# Redesigning a helical minibinder against a bacterial HU protein

The target was a bacterial DNA-binding protein of the HU family, with this sequence: MTKAELIDAVAEKANVTKADAERTVAAFFEVVVSTTTKGEKVAWPGFGSFSTTSRKARTGRNPQTGAPVTVPASTAMKFSSSSTLKAELNPKK

The starting design was a 66-residue minibinder with three helices: GSEEEEEERQMAIAANYMEAMQEAVENGDEEEAERIAKEGIERIDSPVILITFAAFVLIQMEAMRQ

In silico complex, binder last:
């Protein structure tokens, strides 16, 4: 799925123009990325939060040969759902 | 009332897809990440939650291509 295909789908489902969908999604993307890369969270009460996770480079193993391979350092976006939301939708917990 | 309950259901649906997409991206499974993104777009009806999910998809796909 390309960015263009994603924006088209959002515009159609939200019943807005493609231009409006693109600007809104891009604005959200930029706000979340800029906030989380500063080490801050974007919190949405009742839904969850967005943050970043950093992984250090490490040595892994090729499962077929057993040879060591380097797993490079990375930074990833992390979404964590609200425990309140999960508790209300999964009452057995 | 019921609109608030439906919004919470939409949030839970989106959260599940977002967590599943995180796992697919961590595994490097681009095809699974794309499948999850397309299915989430189809199942999420709330416009605000849909925009949130779409932005998350863009962030995850950008990270995977780097």
């Amino acid at each position: 799925m390309t960015k263009a295909e994603l924006i088209d789908a959002v515009a159609e489902k939200a019943n807005v123009t493609k231009a409006d969908a693109e600007r809104t999604v891009a604005a959200f993307f930029e706000v979340v990325v800029s906030t989380t890369t500063k080490g801050e969270k974007v919190a949405w009460p009742g839904f969850g939060s967005f943050s970043t996770t950093s992984r250090k480079a490490r040595t892994g193993r090729n499962p077929q040969t057993g040879a060591p391979v380097t797993v490079p350092a990375s930074t990833a976006m992390k979404f964590s759902s609200s425990s309140t939301l999960k508790a209300e939708l999964n009452p057995k917990k | 009332g019921s609109e608030e309950e439906e919004e919470e259901r939409q949030m839970a649906i989106a959260a599940n897809y977002m967590e599943a997409m995180q796992e697919a991206v961590e595994n490097g499974d681009e095809e699974e990440a794309e499948r999850i993104a397309k299915e989430g777009i189809e199942r999420i009806d709330s416009p605000v939650i849909l925009i949130t999910f779409a932005a998350f998809v863009l962030i995850q796909m950008e990270a995977m291509r780097q």

The site combined two parts of the target. Its helices offered Leu6, Val25, Phe28, Phe29 and Leu85, along with the charged Lys13 and Glu88, while its strands contributed Trp44, Phe47, Phe50, Met77 and Phe79. The binder's third helix lay across this largely hydrophobic surface. Its first helix reached the region from target Phe79 to Leu89, and its second met target Met1, Leu6 and Lys13.

All structures and outcomes here were predicted by a model, and none was checked by experiment. Each variant was built on the running best and compared with it, and every replacement was in the binder.

## Thr52Val and Phe56Trp

This pair outperformed the starting design in silico. Both positions lay in the third helix, facing the target's aromatic residues. Valine at 52 kept target Phe28 and Trp44 and exchanged Phe50 for Phe47. Tryptophan at 56 kept target Phe50, Met77 and Phe79 and added Lys78.

Valine is shaped like threonine but has no hydroxyl to bury, and tryptophan offers a broader ring than phenylalanine. Either could have suited this oily surface, outweighing a lost hydrogen bond from binder Gln60 to the target backbone. The variant became the running best.

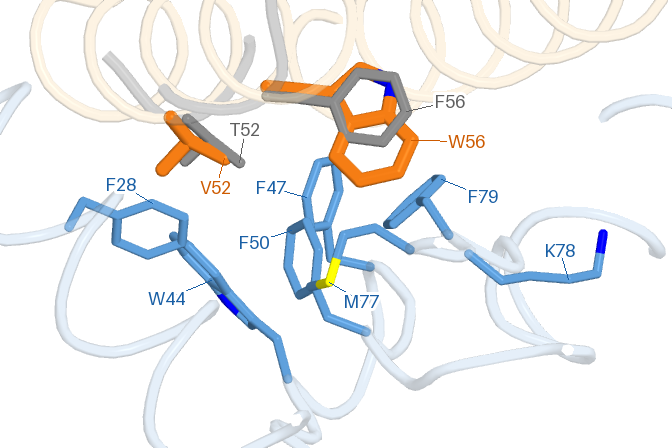
Thr52Val and Phe56Trp among target Phe28, Trp44, Phe47, Phe50 and Met77 to Phe79, with old side chains gray, new ones orange and target residues blue. Here and below, any dashes link polar atoms that lie close in one sampled model; only those that persist from model to model count as bonds in the text.

## Glu8Leu, Glu26Lys and Ile49Met

The design ranked higher with these replacements. In the first helix, Glu8 had placed a negative charge near target Glu88, whereas leucine packed against that residue and Leu85. In the third helix, the longer reach of Met49 added target Phe47 to an existing contact with Trp44. Position 26 had no stable partner before or after.

Relief of repulsion and extra hydrophobic packing were both plausible causes. All three replacements were carried forward.

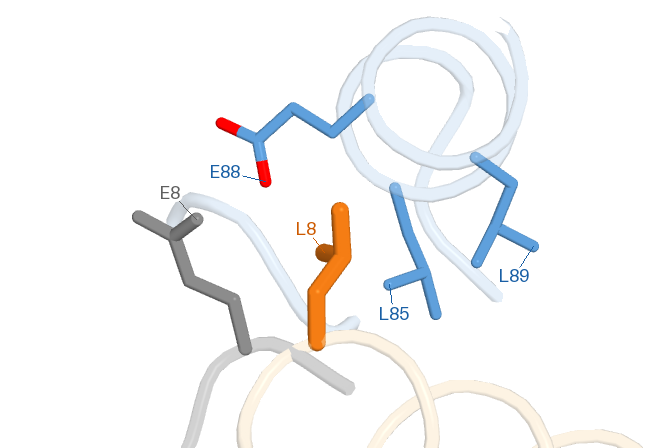
Glu8Leu beside target Leu85, Glu88 and Leu89.

## Glu34Asp, Asp45Asn and Glu62Asn

This variant ranked about level with the running best. The shorter Asp34, in the second helix, still hydrogen-bonded to the backbone of target Met1 but no longer packed against it. In the following loop, Asn45 turned a salt bridge with target Lys13 into a hydrogen bond, suggesting that a neutral partner could serve. Asn62 only grazed target Phe29. None was kept.

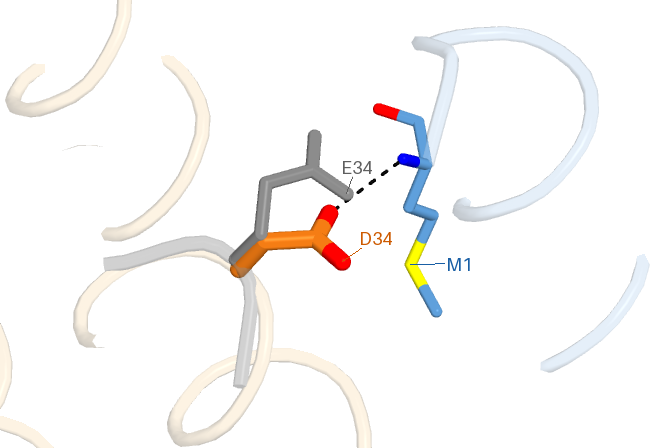
Glu34Asp near target Met1.

## Glu7Asn, Asn27Asp and Arg43Lys

The model saw essentially no difference, and the running best stayed. Positions 7 and 27 in the first helix never engaged the target consistently, and lysine at 43 brushed target Lys13 as lightly as arginine had. Polar exchanges this peripheral probably had little to disturb.

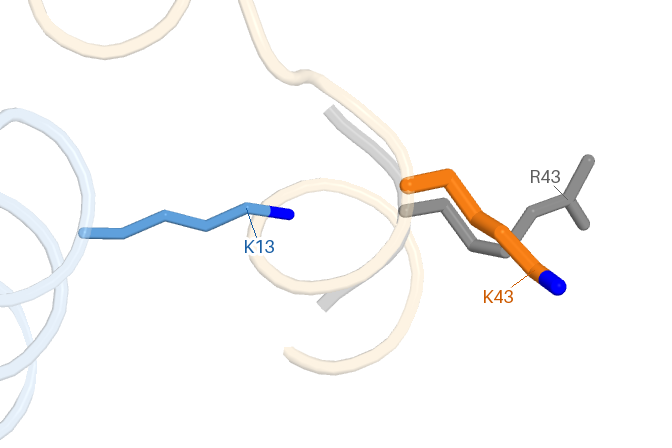
Arg43Lys near target Lys13.

## Gln22Tyr, Ile41Asp and Asp45Trp

This combination was less likely to bind, by the model, and was dropped. Aspartate at 41, in the second helix, gained a salt bridge to target Lys13 but gave up isoleucine's packing on Leu6 and Ala9. Trp45 lost its position's salt bridge and found no lasting partner. Tyr22, in the first helix, reached target Met77 but lost glutamine's hydrogen bond to the Phe79 backbone. The new charge pair apparently could not repay those losses.

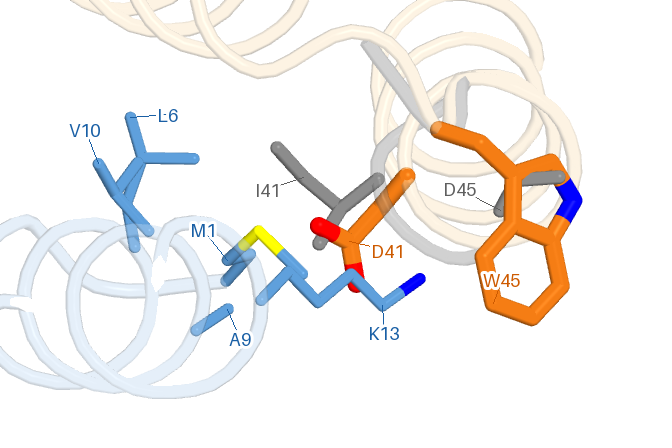
Ile41Asp and Asp45Trp with target Met1, Leu6, Ala9, Val10 and Lys13.

## Ala14Ile and Val48Trp

The pair underperformed in silico and was set aside. Ile14 gave the first helix a contact with target Phe47, but binder Val52 lost its own contact with that ring, perhaps through crowding. Early in the third helix, Val48 had skimmed target Trp44, and tryptophan made no consistent contact at all. Its extra hydrophobic surface seemed to go unused.

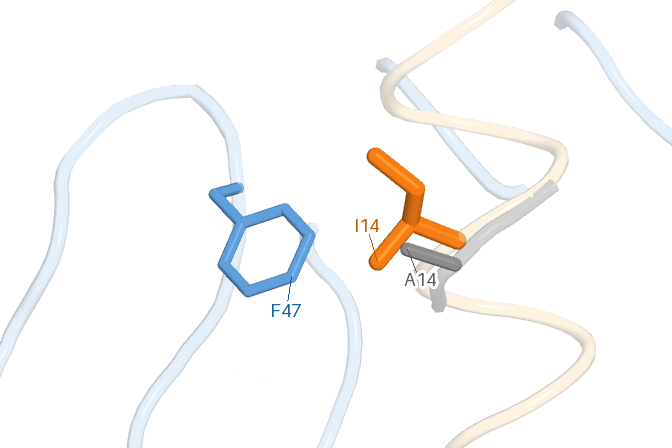
Ala14Ile beside target Phe47.

## Ile41Val, Val52Ala and Ala54Glu

These replacements ranked lower and were not retained. Val41 touched target Met1 instead of Leu6 and Ala9, and Ala52 fell short of target Phe47. In the third helix, Ala54 had nestled against target Leu6 and Val25, while glutamate lay against Leu6 and Val10. Placing a carboxylate among hydrocarbon side chains is usually costly, although the two shortened side chains could also have contributed.

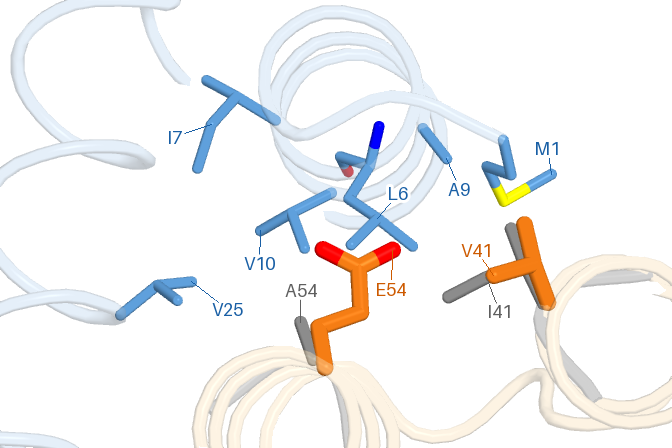
Ile41Val and Ala54Glu with target Met1, Leu6, Ile7, Ala9, Val10 and Val25.

## Ile41Tyr, Val48Lys and Ala55Phe

This variant ranked far lower and was discarded. Phenylalanine at 55, in the middle of the third helix, met the same target Phe28 and Phe29 that alanine had, while neighboring binder Ala54 lost target Val25. That suggested a ring wedged into a space sized for a methyl group. Tyr41 also exchanged target Leu6 and Ala9 for Met1, and Lys48 found no partner, so the cause was not isolated.

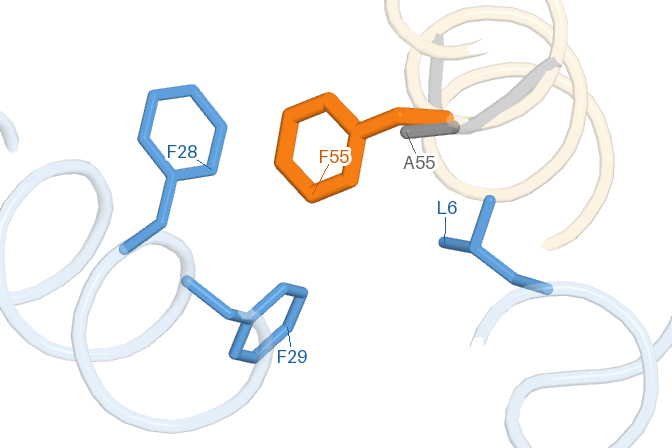
Ala55Phe with target Leu6, Phe28 and Phe29, the old binder laid onto the new pose.

## Glu19Met and Ile59Tyr

By the model, this pair made binding less likely. Glu19, in the first helix, had hydrogen-bonded to both the side chain and backbone of target Ser81, and methionine kept only the packing on Phe79. Late in the third helix, Tyr59 gained a hydrogen bond to the backbone of target Met77 but lost Val32 and Val33. Each original residue may have matched its surroundings better, and both stayed.

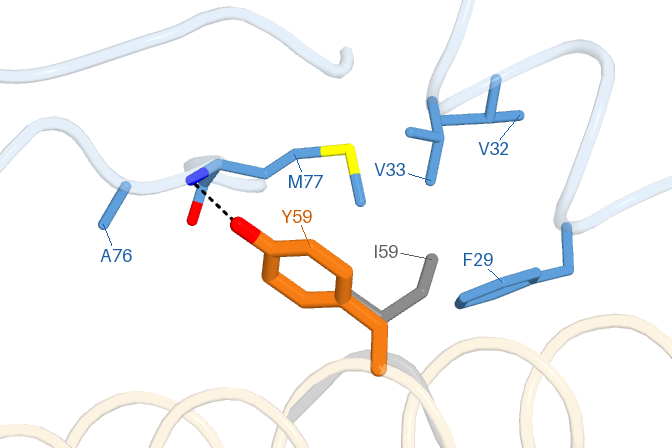
Ile59Tyr with target Phe29, Val32, Val33, Ala76 and Met77.

## Gln22Phe, Pro47Tyr and Leu58Tyr

The aromatic trio underperformed the running best in silico and was dropped. Phe22, like tyrosine earlier, reached target Met77 but lost the hydrogen bond to the Phe79 backbone. In the third helix, Tyr58 kept target Lys3 and Phe29 but lost Leu6. Tyr47, at the start of that helix, added packing on target Ala14 and Val16, which apparently did not compensate.

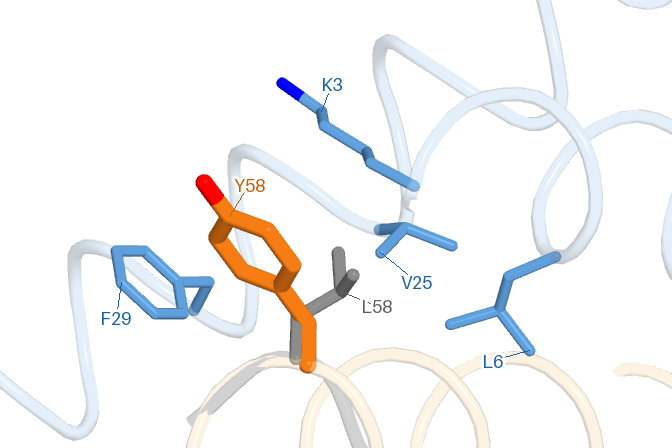
Leu58Tyr with target Lys3, Leu6, Val25 and Phe29.

## Leu8Met and Leu58His

Replacing these two leucines lowered the ranking, so both remained. Met8 kept target Glu88 but lost Leu85. His58 lost target Leu6, just as tyrosine had. A flat ring with a polar group may have fitted position 58 less well than branched leucine, though neither ring was tested alone.

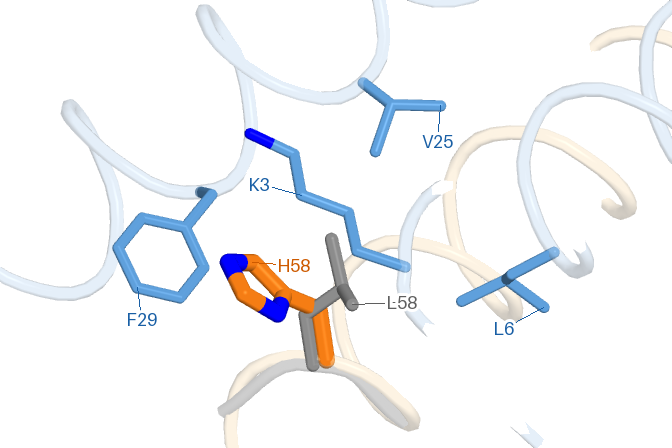
Leu58His with target Lys3, Leu6, Val25 and Phe29.

## Ala12Leu and Glu34Asp

The variant performed about as well as the running best in silico and was not adopted. Leu12, in the first helix, packed on target Leu85 and Leu89, which alanine already reached. Asp34 again held its hydrogen bond to target Met1. Elsewhere, binder Glu19 gained a salt bridge to target Lys86 and binder Leu8 lost target Glu88, with no evident net benefit.

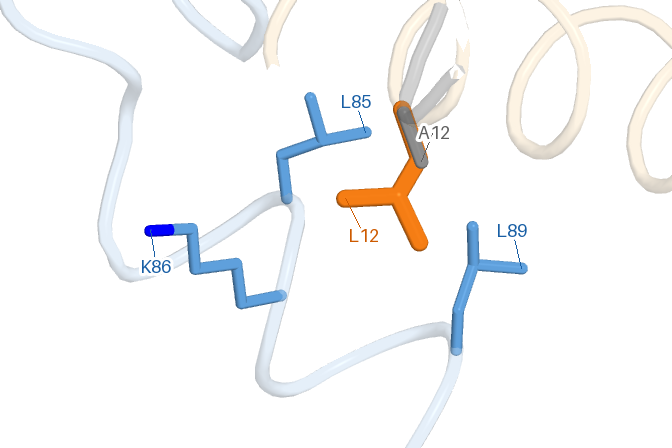
Ala12Leu with target Leu85, Lys86 and Leu89.

## Val52Ile and Ala54Tyr

This pair was much less likely to bind, by the model, and was rejected. Tyr54 spread across target Leu6, Ile7, Val10 and Val25, but its neighbors paid a price. Binder Ile51 lost target Val25, and binder Ala55 and Leu58 lost target Phe29. Ile52, like alanine before it, missed target Phe47.

The tyrosine may have propped the helix away from the surface. A residue can gain contacts while the interface around it loosens.

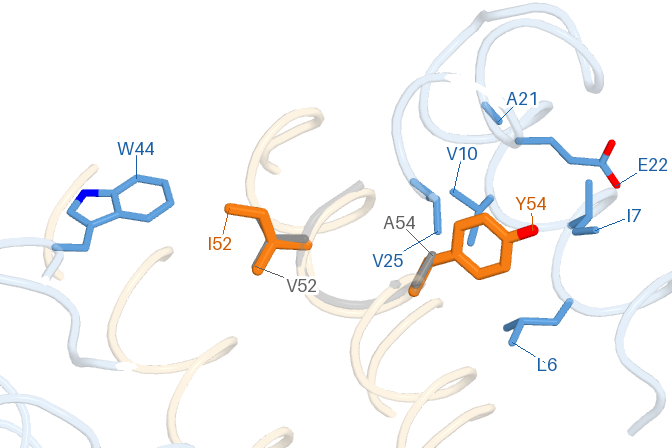
Ala54Tyr and Val52Ile with target Leu6, Ile7, Val10, Ala21, Glu22, Val25 and Trp44.

## Ala15Leu, Glu19Thr and Ile59Phe

The ranking fell steeply, and nothing was carried forward. In the first helix, Leu15 met target Phe47, Ser81 and Leu85 in place of alanine's Phe79. Thr19 lost the hydrogen bonds to target Ser81, as methionine had. Phe59 kept all of isoleucine's partners, so its contacts did not explain the fall. Bulk at 15 and the missing hydrogen bonds were plausible contributors.

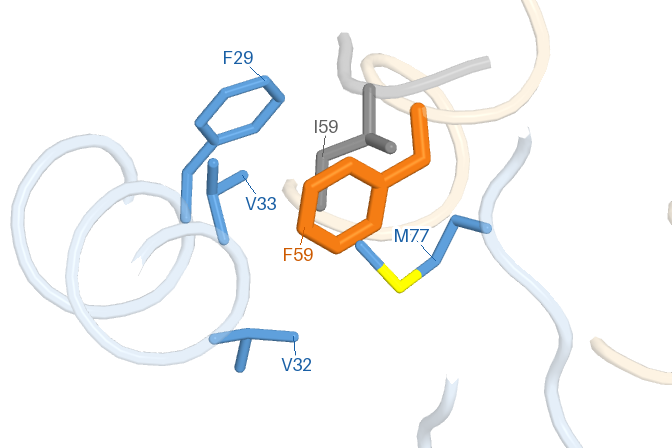
Ile59Phe with target Phe29, Val32, Val33 and Met77.

## Ser2Pro, Glu34Asp and Asp45Asn

This variant ranked higher and became the running best. Asp34 hydrogen-bonded to target Met1 and Asn45 to target Lys13, while position 2 made no stable contact as either serine or proline.

The contacts did not explain the gain. The same replacements at 34 and 45 had left the ranking level when accompanied by Glu62Asn, so the difference lay in adding Pro2, keeping Glu62, or both. Proline can suit the beginning of a helix, but that explanation remained a conjecture.

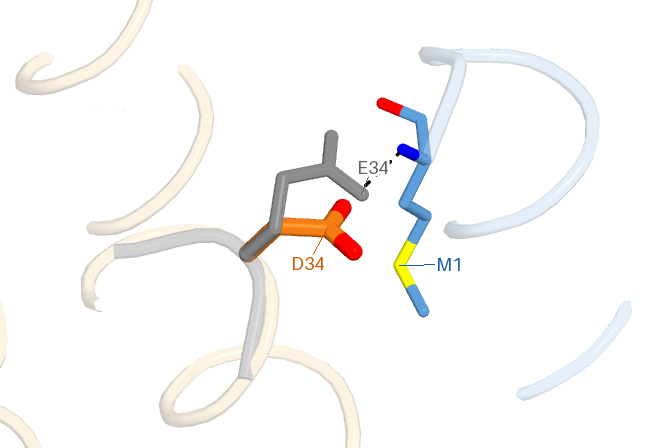
Glu34Asp beside target Met1.

## Asn16Ser and Lys38Ile

Predicted binding was essentially unchanged, and neither replacement was kept. Ser16, in the first helix, gave up only a glancing contact with target Leu89. In the second helix, Ile38 packed on target Met1 as lysine had, suggesting that either side chain offered enough hydrocarbon surface.

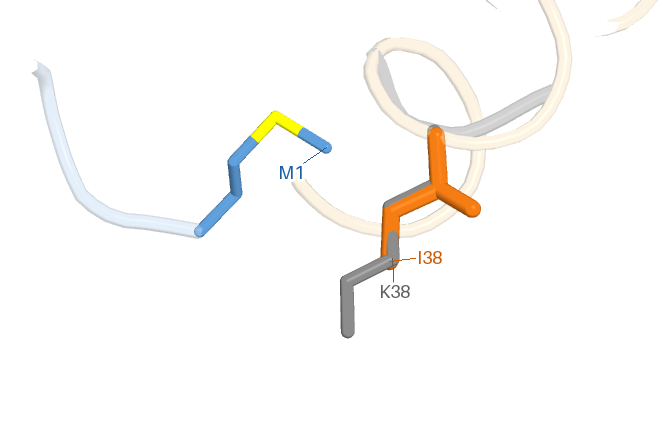
Lys38Ile beside target Met1.

## Val25Ala and Val48Thr

These replacements left the ranking about where it was, and the running best stood. Binder position 25, in the first helix, had no regular partner in either form. Thr48 packed on target Trp44, which valine had only skimmed. This marginal position seemed to accept a small polar residue.

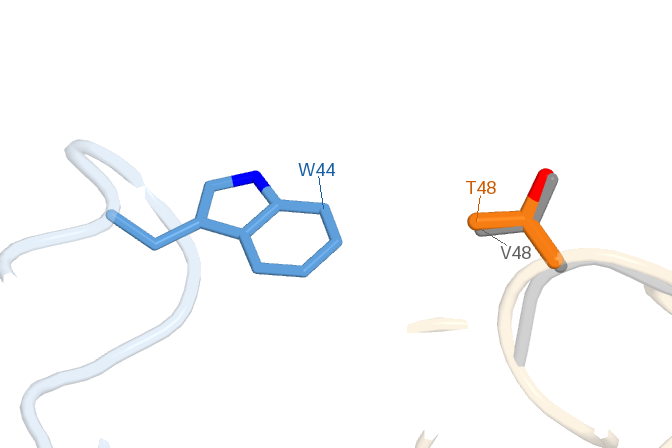
Val48Thr beside target Trp44.

## Ala12Leu, Lys38Ile and Glu62Asn

The model rated this combination about as likely to bind as the running best, and it was not adopted. Leu12 shared alanine's partners, target Leu85, Glu88 and Leu89. Ile38 stayed on target Met1, and Asn62 brushed target Phe29. Each had already appeared in a variant that ranked level, and together they again looked merely tolerated.

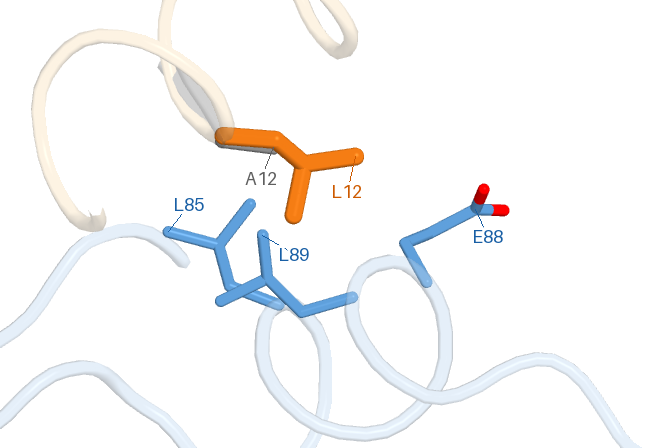
Ala12Leu with target Leu85, Glu88 and Leu89.

## Lys26Leu and Ala55Leu

This pair underperformed by a wide margin in silico and was discarded. Position 26 only grazed target Arg55 either way. Leu55 kept target Phe28 and Phe29, but along the same helix binder Ala54 lost target Val25, Leu58 lost Phe29, and Ile59 lost Val33. As with phenylalanine here, the likeliest reading was that a larger side chain kept the helix from seating closely.

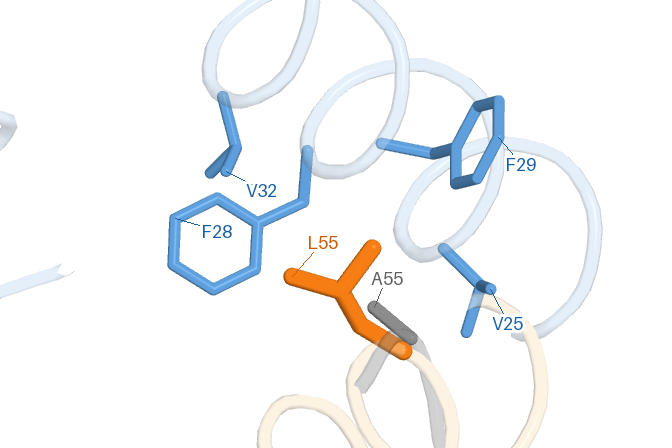
Ala55Leu with target Val25, Phe28, Phe29 and Val32.

## What the predictions favored against this target

The overall best design carried Ser2Pro, Glu8Leu, Glu26Lys, Glu34Asp, Asp45Asn, Ile49Met, Thr52Val and Phe56Trp. It ranked far higher than the start, and the model was confident in its interface.

Its sequence was: GPEEEEELRQMAIAANYMEAMQEAVKNGDEEEADRIAKEGIERINSPVMLIVFAAWVLIQMEAMRQ

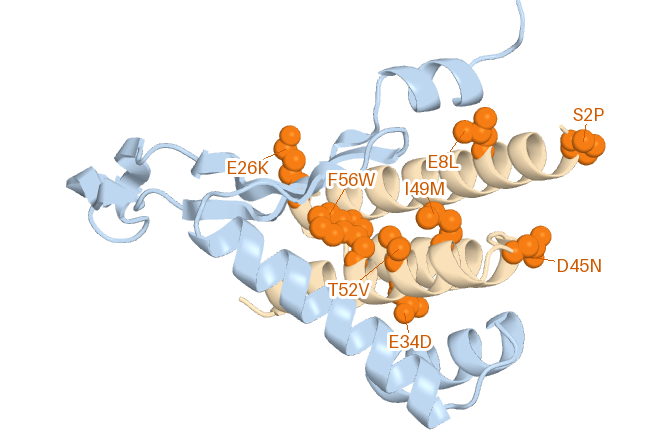
The final complex, with the target pale blue, the binder pale orange and side chains that differ from the start as orange spheres.

The predictions favored a closely seated, hydrophobic third helix. Binder Met49, Val52 and Trp56 covered the target's aromatic surface, while the branched Ile51, Leu58 and Ile59 met its helices. Positions 54 and 55 appeared to need a side chain as small as alanine.

Around that core, the model favored isoleucine at 41 against target Leu6 and Ala9. In the first helix, Met11, Ala15 and Met18 supplied hydrophobic packing, and leucine at 8 avoided a like charge beside target Glu88. The preferred polar anchors were binder Glu19 at target Ser81, Gln22 at the Phe79 backbone, and an acidic residue at 34 by Met1. Target Lys13 was held by the binder's backbone and a small polar side chain at 45.

Since replacements came in groups, these preferences remained inferences. The predictions argued against bulk at 54 or 55, charge at 54, rings at 58 or 59, and giving up Ile41 or the hydrogen bonds at 19 and 22.